The target is a nuclear transport factor 2 family protein from Actinomycetota.

Target sequence: MSDELAIRNVVARLAMLSDGGDLEEYVDLFTDDARWDMPGGELQGRDNLLAGAIERRAAGTVGPGSNTRHVIATQTVEVDGDEAVSDAYWQFWVNTATEPSIALFGTYRDRLVRTGGGWKLAHRTIAFG

Starting minibinder sequence: MTKKDEKELERLLKGVAAFYKEFKNDEGLEAGLKVAEVIAKSPKVKKVFRELREEVRRRIASQ

A model of the two together, with the target as the first chain:
Amino acid sequence: MSDELAIRNVVARLAMLSDGGDLEEYVDLFTDDARWDMPGGELQGRDNLLAGAIERRAAGTVGPGSNTRHVIATQTVEVDGDEAVSDAYWQFWVNTATEPSIALFGTYRDRLVRTGGGWKLAHRTIAFG
Amino acid sequence: MTKKDEKELERLLKGVAAFYKEFKNDEGLEAGLKVAEVIAKSPKVKKVFRELREEVRRRIASQ
């Protein structure tokens, strides 16, 4: 499997695991000190990223039964040795079991690193719009 | 507003709170309110979230 294909699979699996998978598998796709940057805020470390995913599921806005889904759309990947950057558009769909519609659009700029366990997310910059 | 409307409002506000807690800014708050507005089934509940979202958008634009 090419590095680009493996990286595209990591980005896709992050969305699928967040939406409906095992959150321990979800968090394992991050490095230990992975960082999310968002407008006005940041999260750092697997524990904080896991806590956020658990909270979104408990609120019912993401996960099984929520009728929501993240869709990764247009994407480019640039690989440089053991590091890579993925840029992607994402869509957050709601009412997916009835009259599905896009509630949010955004972008991910992801930095990934090659590890003994495969490519993992080290830094995600999230933007809306 | 009916009791059903109030229950829907409470449930969706928990989702908005999750967005705000994670992003801790007006952009995250606006995003959570948009999701709530789109999901809400009651027209009255949709209106509440639309008005809150418009107020937050005005605050963002004034920054």

Every structure and binding effect described here is a computed prediction, and none has been measured.

The binder's Ala31, in its second helix, rests against the target's Leu104 and Phe128. Is binding predicted to be preserved in the Ala31Tyr mutant?

Result: No, it is greatly reduced. No reliable bound arrangement emerges, probably because a tyrosine ring cannot fit where a methyl group sat.

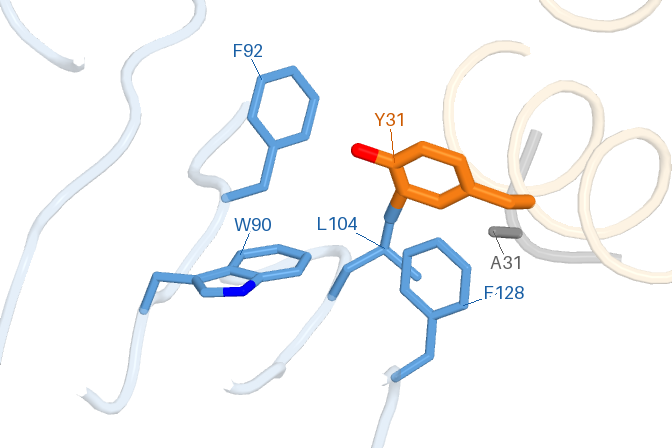
Ala31Tyr near target Trp90, Phe92, Leu104 and Phe128, with the old side chain gray, the new one orange and target residues blue. In every panel, a dashed line is a polar contact in that particular model; the discussion ignores those that don't recur across predictions.

Does Ala31Leu, at the same spot beside target Leu104 and Phe128, weaken the modelled interaction?

Result: Yes, it weakens it, and the binder's placement is again uncertain. Leucine suits hydrophobic neighbors chemically, so size is the likelier obstacle. The starting design stays ahead.

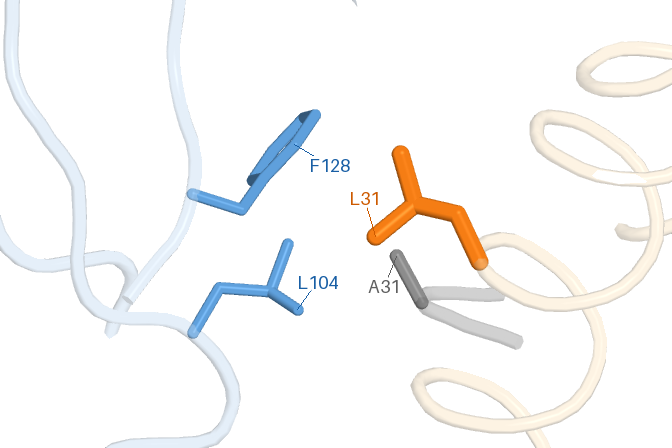
Ala31Leu beside target Leu104 and Phe128.

The binder's Glu22, in the first helix, forms a salt bridge with target Arg56, while its Val38, in the second, touches target Val94. If the design acquires Glu22Ile + Val38Lys, which way would predicted binding move?

Result: Upward, and this becomes the best design so far. Ile22 trades the salt bridge for packing against target Met38, Leu43 and Arg56. Lys38 keeps Val94, reaches Ala103 and makes a backbone hydrogen bond to Asn95, although binder Lys34 loses target Leu104. Wider nonpolar contact may explain the gain, but neither replacement can be credited alone.

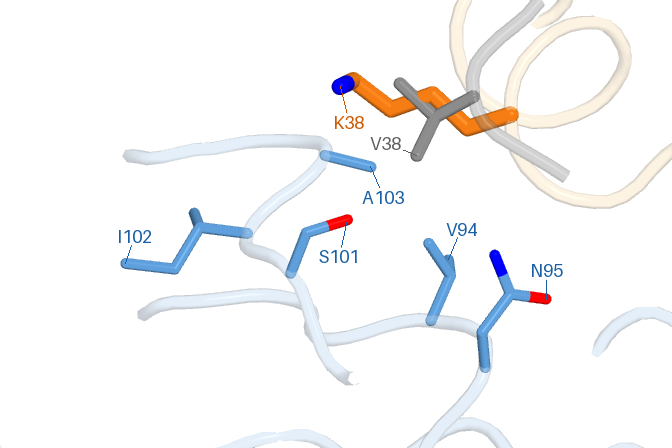
Val38Lys with target Val94, Asn95, Ser101, Ile102 and Ala103.

Phe23, in the loop between the binder's first two helices, lies against target Met38, Pro39 and Phe128. Is the binder expected to bind better with Phe23Lys?

Result: No, far worse, with no dependable model of the complex. Removing the ring and bringing a charge onto this oily patch is probably costly.

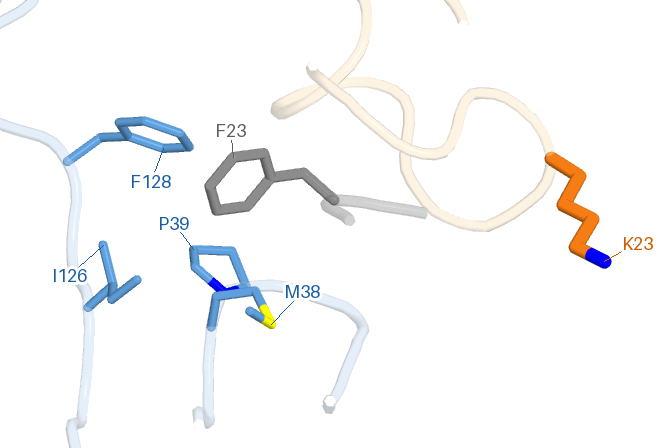
Phe23Lys, laid onto the earlier design's pose, with target Met38, Pro39, Ile126 and Phe128.

The binder's loop residue Lys24 only grazes target Pro39 and Gly40, and its Ile39, in the second helix, contacts target Val94. Does predicted binding hold up in the Lys24Leu + Ile39Val mutant?

Result: No, it is reduced. Leu24 remains peripheral, Val39 still meets Val94, and binder Val35 gains target Thr61. The shorter valine may fill its space less well, but the contacts do not explain the decline.

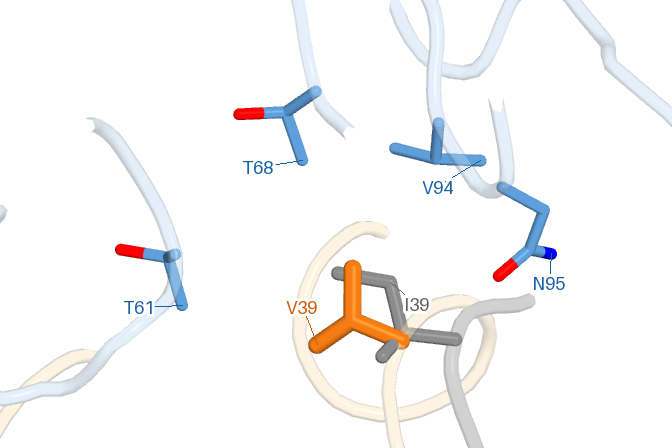
Ile39Val among target Thr61, Thr68, Val94 and Asn95.

Does Ile39Lys, replacing that same binder isoleucine next to target Val94, weaken the computed interaction?

Result: Yes, severely, and no trustworthy complex is found. A charged tip is likely hard to accommodate where a branched hydrocarbon packed, so Ile39 stays.

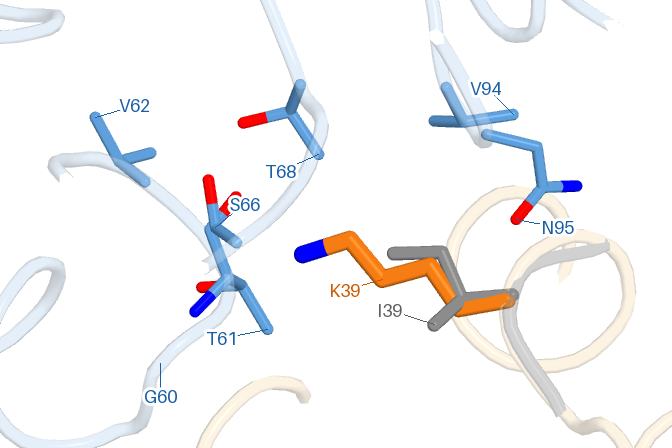
Ile39Lys, laid onto the earlier design's pose, near target Thr61, Val62, Thr68 and Val94.

In the binder's loop, Phe23 covers target Met38, Pro39 and Phe128, and Lys24 skims Pro39 and Gly40. Where would predicted binding go with Phe23His + Lys24Met?

Result: Downward. His23 retains only Phe128, and Met24 merely brushes Gly40 and Gly41. The smaller, more polar ring plausibly covers the patch less well, though the methionine may share the blame.

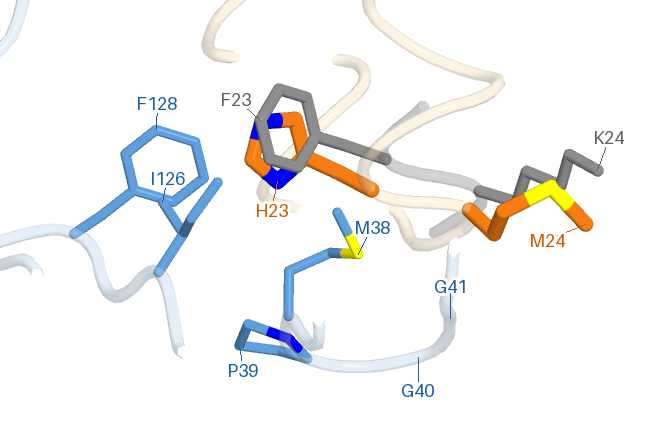
Phe23His + Lys24Met with target Met38, Pro39, Gly40, Gly41, Ile126 and Phe128.

The binder's Lys14, in the first helix, hardly reaches target Ala59, while its loop residue Asn25 hydrogen-bonds to the backbone of target Pro39. Does Lys14Phe + Asn25Tyr give better modelled binding?

Result: No, worse. Phe14 settles against Ala59 and Tyr25 against Pro39, but the hydrogen bond is gone. Two rings at the rim may bury too little to be useful; their separate effects are unknown.

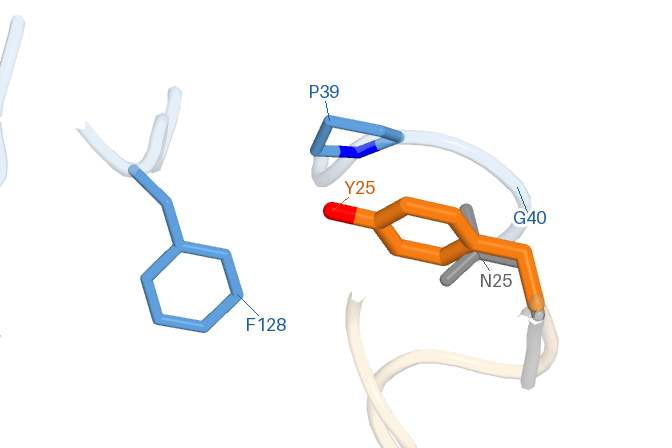
Asn25Tyr near target Pro39, Gly40 and Phe128.

Binder Lys24 still has only a glancing contact with target Pro39 and Gly40. Is predicted binding preserved in the Lys24Pro mutant?

Result: Preserved and improved, so the proline is carried forward. Pro24 nestles against target Gly40 and Gly41, and binder Phe23 gains target Ile126. Proline restricts the backbone and may hold the loop in a shape that fits.

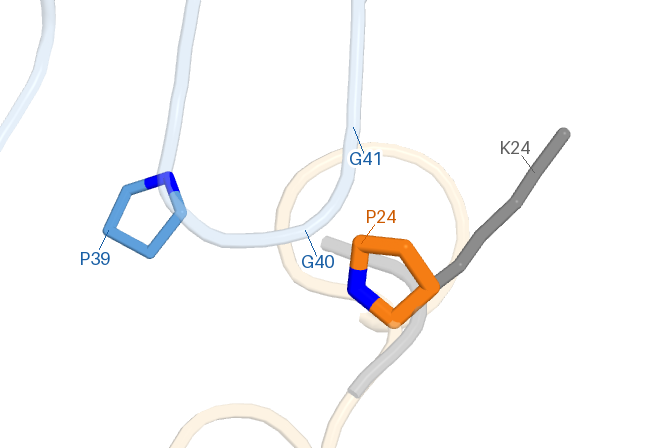
Lys24Pro beside target Pro39, Gly40 and Gly41.

Ala18, in the binder's first helix, sits against target Glu55. Is Ala18Phe expected to weaken the interaction?

Result: Yes, it weakens it. Phe18 contacts target Gly52 and Arg56 instead, while binder Ile22 loses Arg56 and Pro24 loses Gly41. The bulky ring seems to make room at its neighbors' expense.

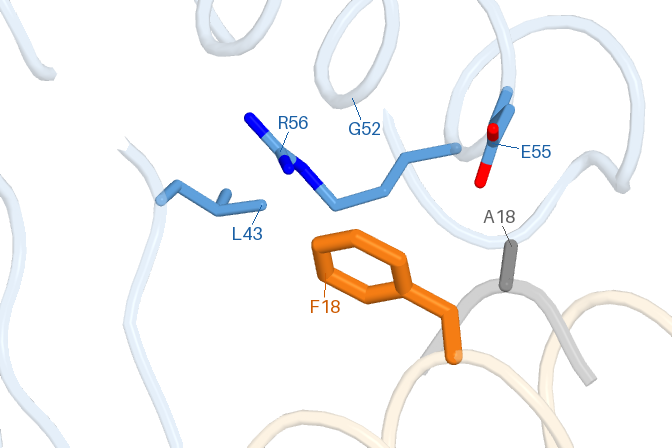
Ala18Phe among target Leu43, Gly52, Glu55 and Arg56.

The binder's Gly15, one helical turn earlier, lies just within reach of target Ala59 and Thr61. If the best design so far takes on Gly15Ala, which way does predicted binding shift?

Result: Downward. Ala15 makes the same faint contacts, and binder Arg11 stops packing against Ala59. Alanine usually stabilizes a helix, but here its methyl group may hinder a close approach.

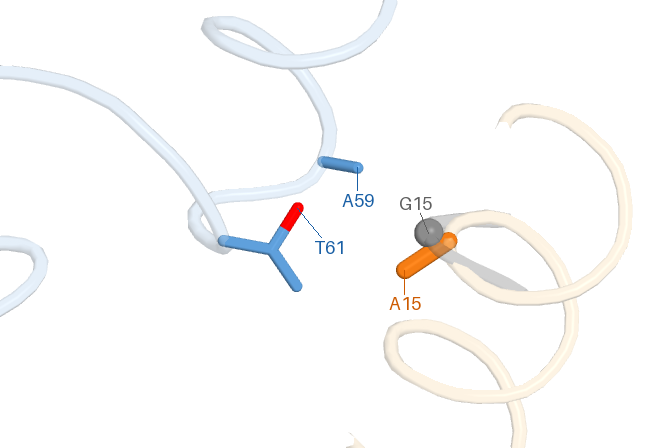
Gly15Ala facing target Ala59 and Thr61.

Lys34, in the binder's second helix, lies along target Ala103 and hydrogen-bonds to its backbone. Is computed binding better with Lys34Ser?

Result: No, much worse. Ser34 scarcely reaches Ala103, the hydrogen bond disappears, and binder Phe19 loses target Leu104. Serine is probably too short to span the gap.

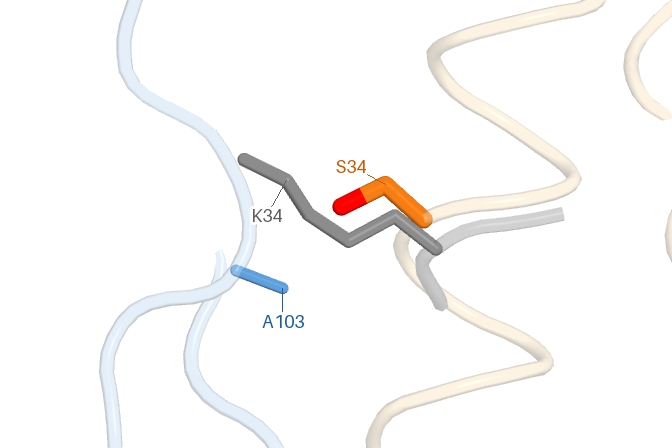
Lys34Ser opposite target Ala103.

Starting again from binder Lys34 and its bond to target Ala103, is modelled binding preserved in the Lys34Arg mutant?

Result: It is preserved and improved, and arginine is kept. Arg34 maintains the backbone hydrogen bond, though not the packing on Ala103. Its long reach and guanidinium group may offer better bonding geometry, but no added contact accounts for the gain.

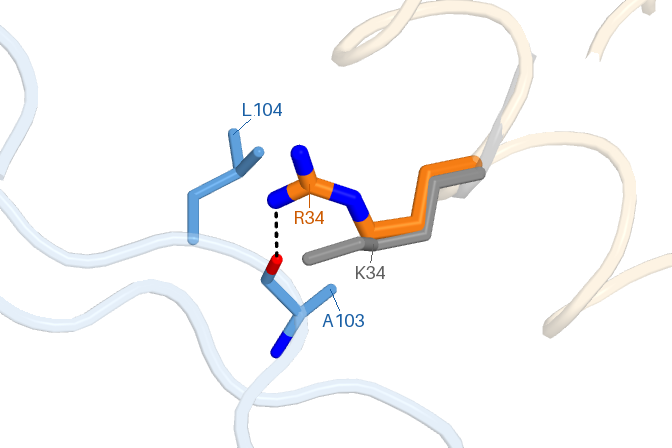
Lys34Arg with target Ala103 and Leu104.

The binder's Phe23 now contacts target Met38, Ile126 and Phe128, and its Asn25 still bonds to the backbone of target Pro39. Does Phe23Tyr + Asn25Gly weaken the predicted interaction?

Result: No, the interaction tightens, and both replacements are adopted. Tyr23 keeps Ile126 and Phe128, while Gly25 has no lasting target contact. Binder Phe19 leaves target Leu104 for Thr61, Val62 and Phe92, and binder Arg11 loses its hydrogen bond and packing with target Ala59. The pair may let the first helix reseat more favorably, though either could be responsible.

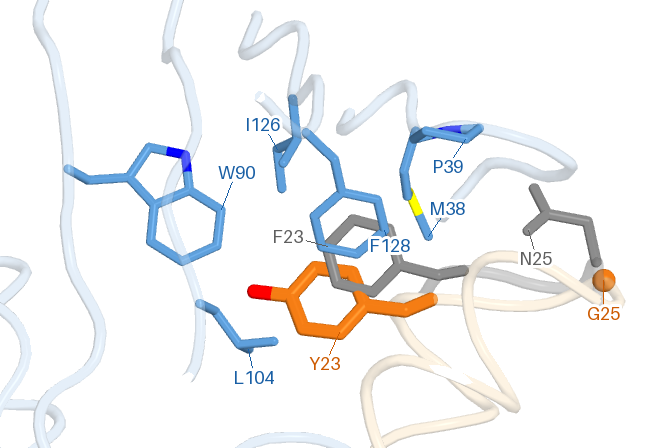
Phe23Tyr + Asn25Gly with target Met38, Pro39, Trp90, Leu104, Ile126 and Phe128.

The binder's Phe19, in the first helix, is surrounded by target Arg56, Thr61, Val62 and Phe92, and its Gly28, in the second, just brushes target Phe128. In which direction would Phe19Tyr + Gly28Asn move predicted binding?

Result: Sharply downward, leaving no convincing bound structure. A buried hydroxyl at position 19 or crowding at position 28 could each be the cause.

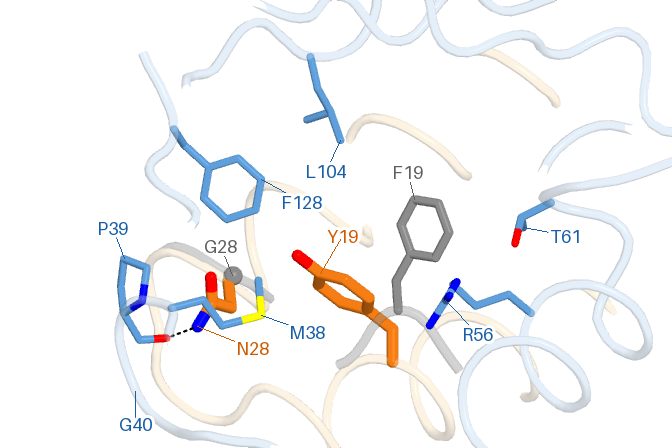
Phe19Tyr + Gly28Asn near target Met38, Pro39, Arg56, Thr61, Leu104 and Phe128.

Glu27, early in the binder's second helix, leans on target Phe128. Is the binder predicted to bind better with Glu27Tyr?

Result: No, worse. Tyr27 makes only marginal contact with Phe128. Aromatic rings pair well only when the geometry allows, and this position apparently aims the ring poorly.

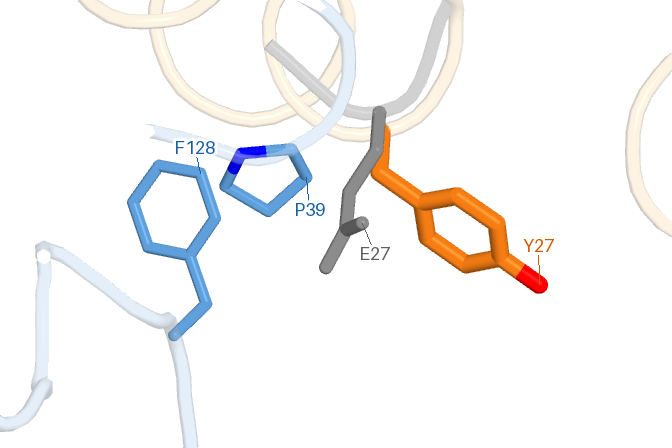
Glu27Tyr near target Pro39 and Phe128.

The binder's Tyr23 rests on target Ile126 and Phe128, and its Arg34 bonds to the backbone of target Ala103. Does computed binding survive in the Tyr23Phe + Arg34Pro mutant?

Result: No, it is drastically reduced, and the binder cannot be placed with confidence. Phenylalanine was tolerated at position 23 earlier, so proline is the likelier cause: it cannot donate the hydrogen bond and tends to break helices.

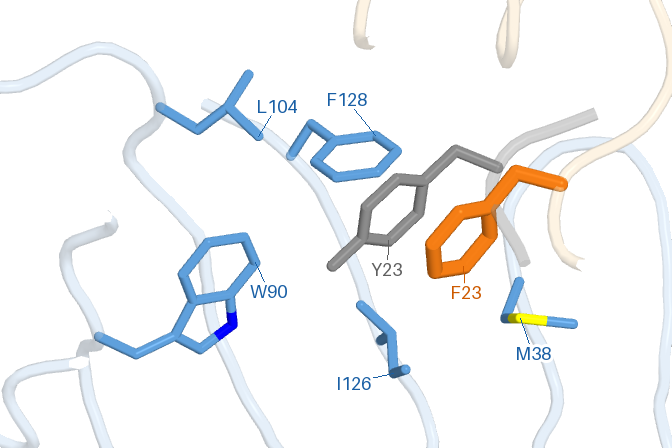
Tyr23Phe with target Met38, Trp90, Leu104, Ile126 and Phe128.

The best design overall carries Glu22Ile + Phe23Tyr + Lys24Pro + Asn25Gly + Lys34Arg + Val38Lys. It is predicted to bind far better than the starting design, with a confidently modelled interface.

Final sequence: MTKKDEKELERLLKGVAAFYKIYPGDEGLEAGLRVAEKIAKSPKVKKVFRELREEVRRRIASQ

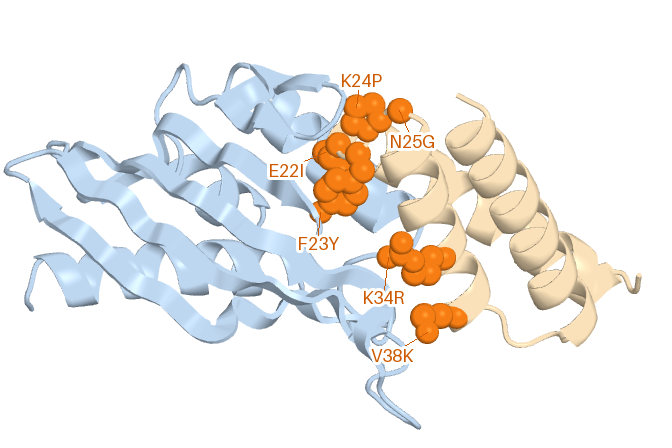
The final complex, with the target pale blue, the binder pale orange and side chains that differ from the start as orange spheres.

The predictions favor a mostly hydrophobic face with polar contacts at its edges. In the binder's first helix, Phe19 sits among target Arg56, Thr61, Val62 and Phe92, Ile22 meets target Trp36 and Arg56, and Lys21 forms a salt bridge with target Glu55. The binder's loop does best with a large aromatic at 23 over target Ile126 and Phe128, proline at 24 against target Met38 and Gly40, and glycine at 25, adopted together with Tyr23.

In the binder's second helix, Glu27 and Ala31 border target Phe128, Val35 covers target Phe92 and Leu104, and Ile39 meets target Val94. Long basic side chains suit the edge, where Arg34 hydrogen-bonds to the backbone of target Ala103 and Lys38 lies along target Val94 and Ala103.

The predictions favor keeping binder positions 15, 18 and 31 small. They weigh against lysine at 23 or 39, tyrosine at 27, and a short side chain or, probably, proline at 34.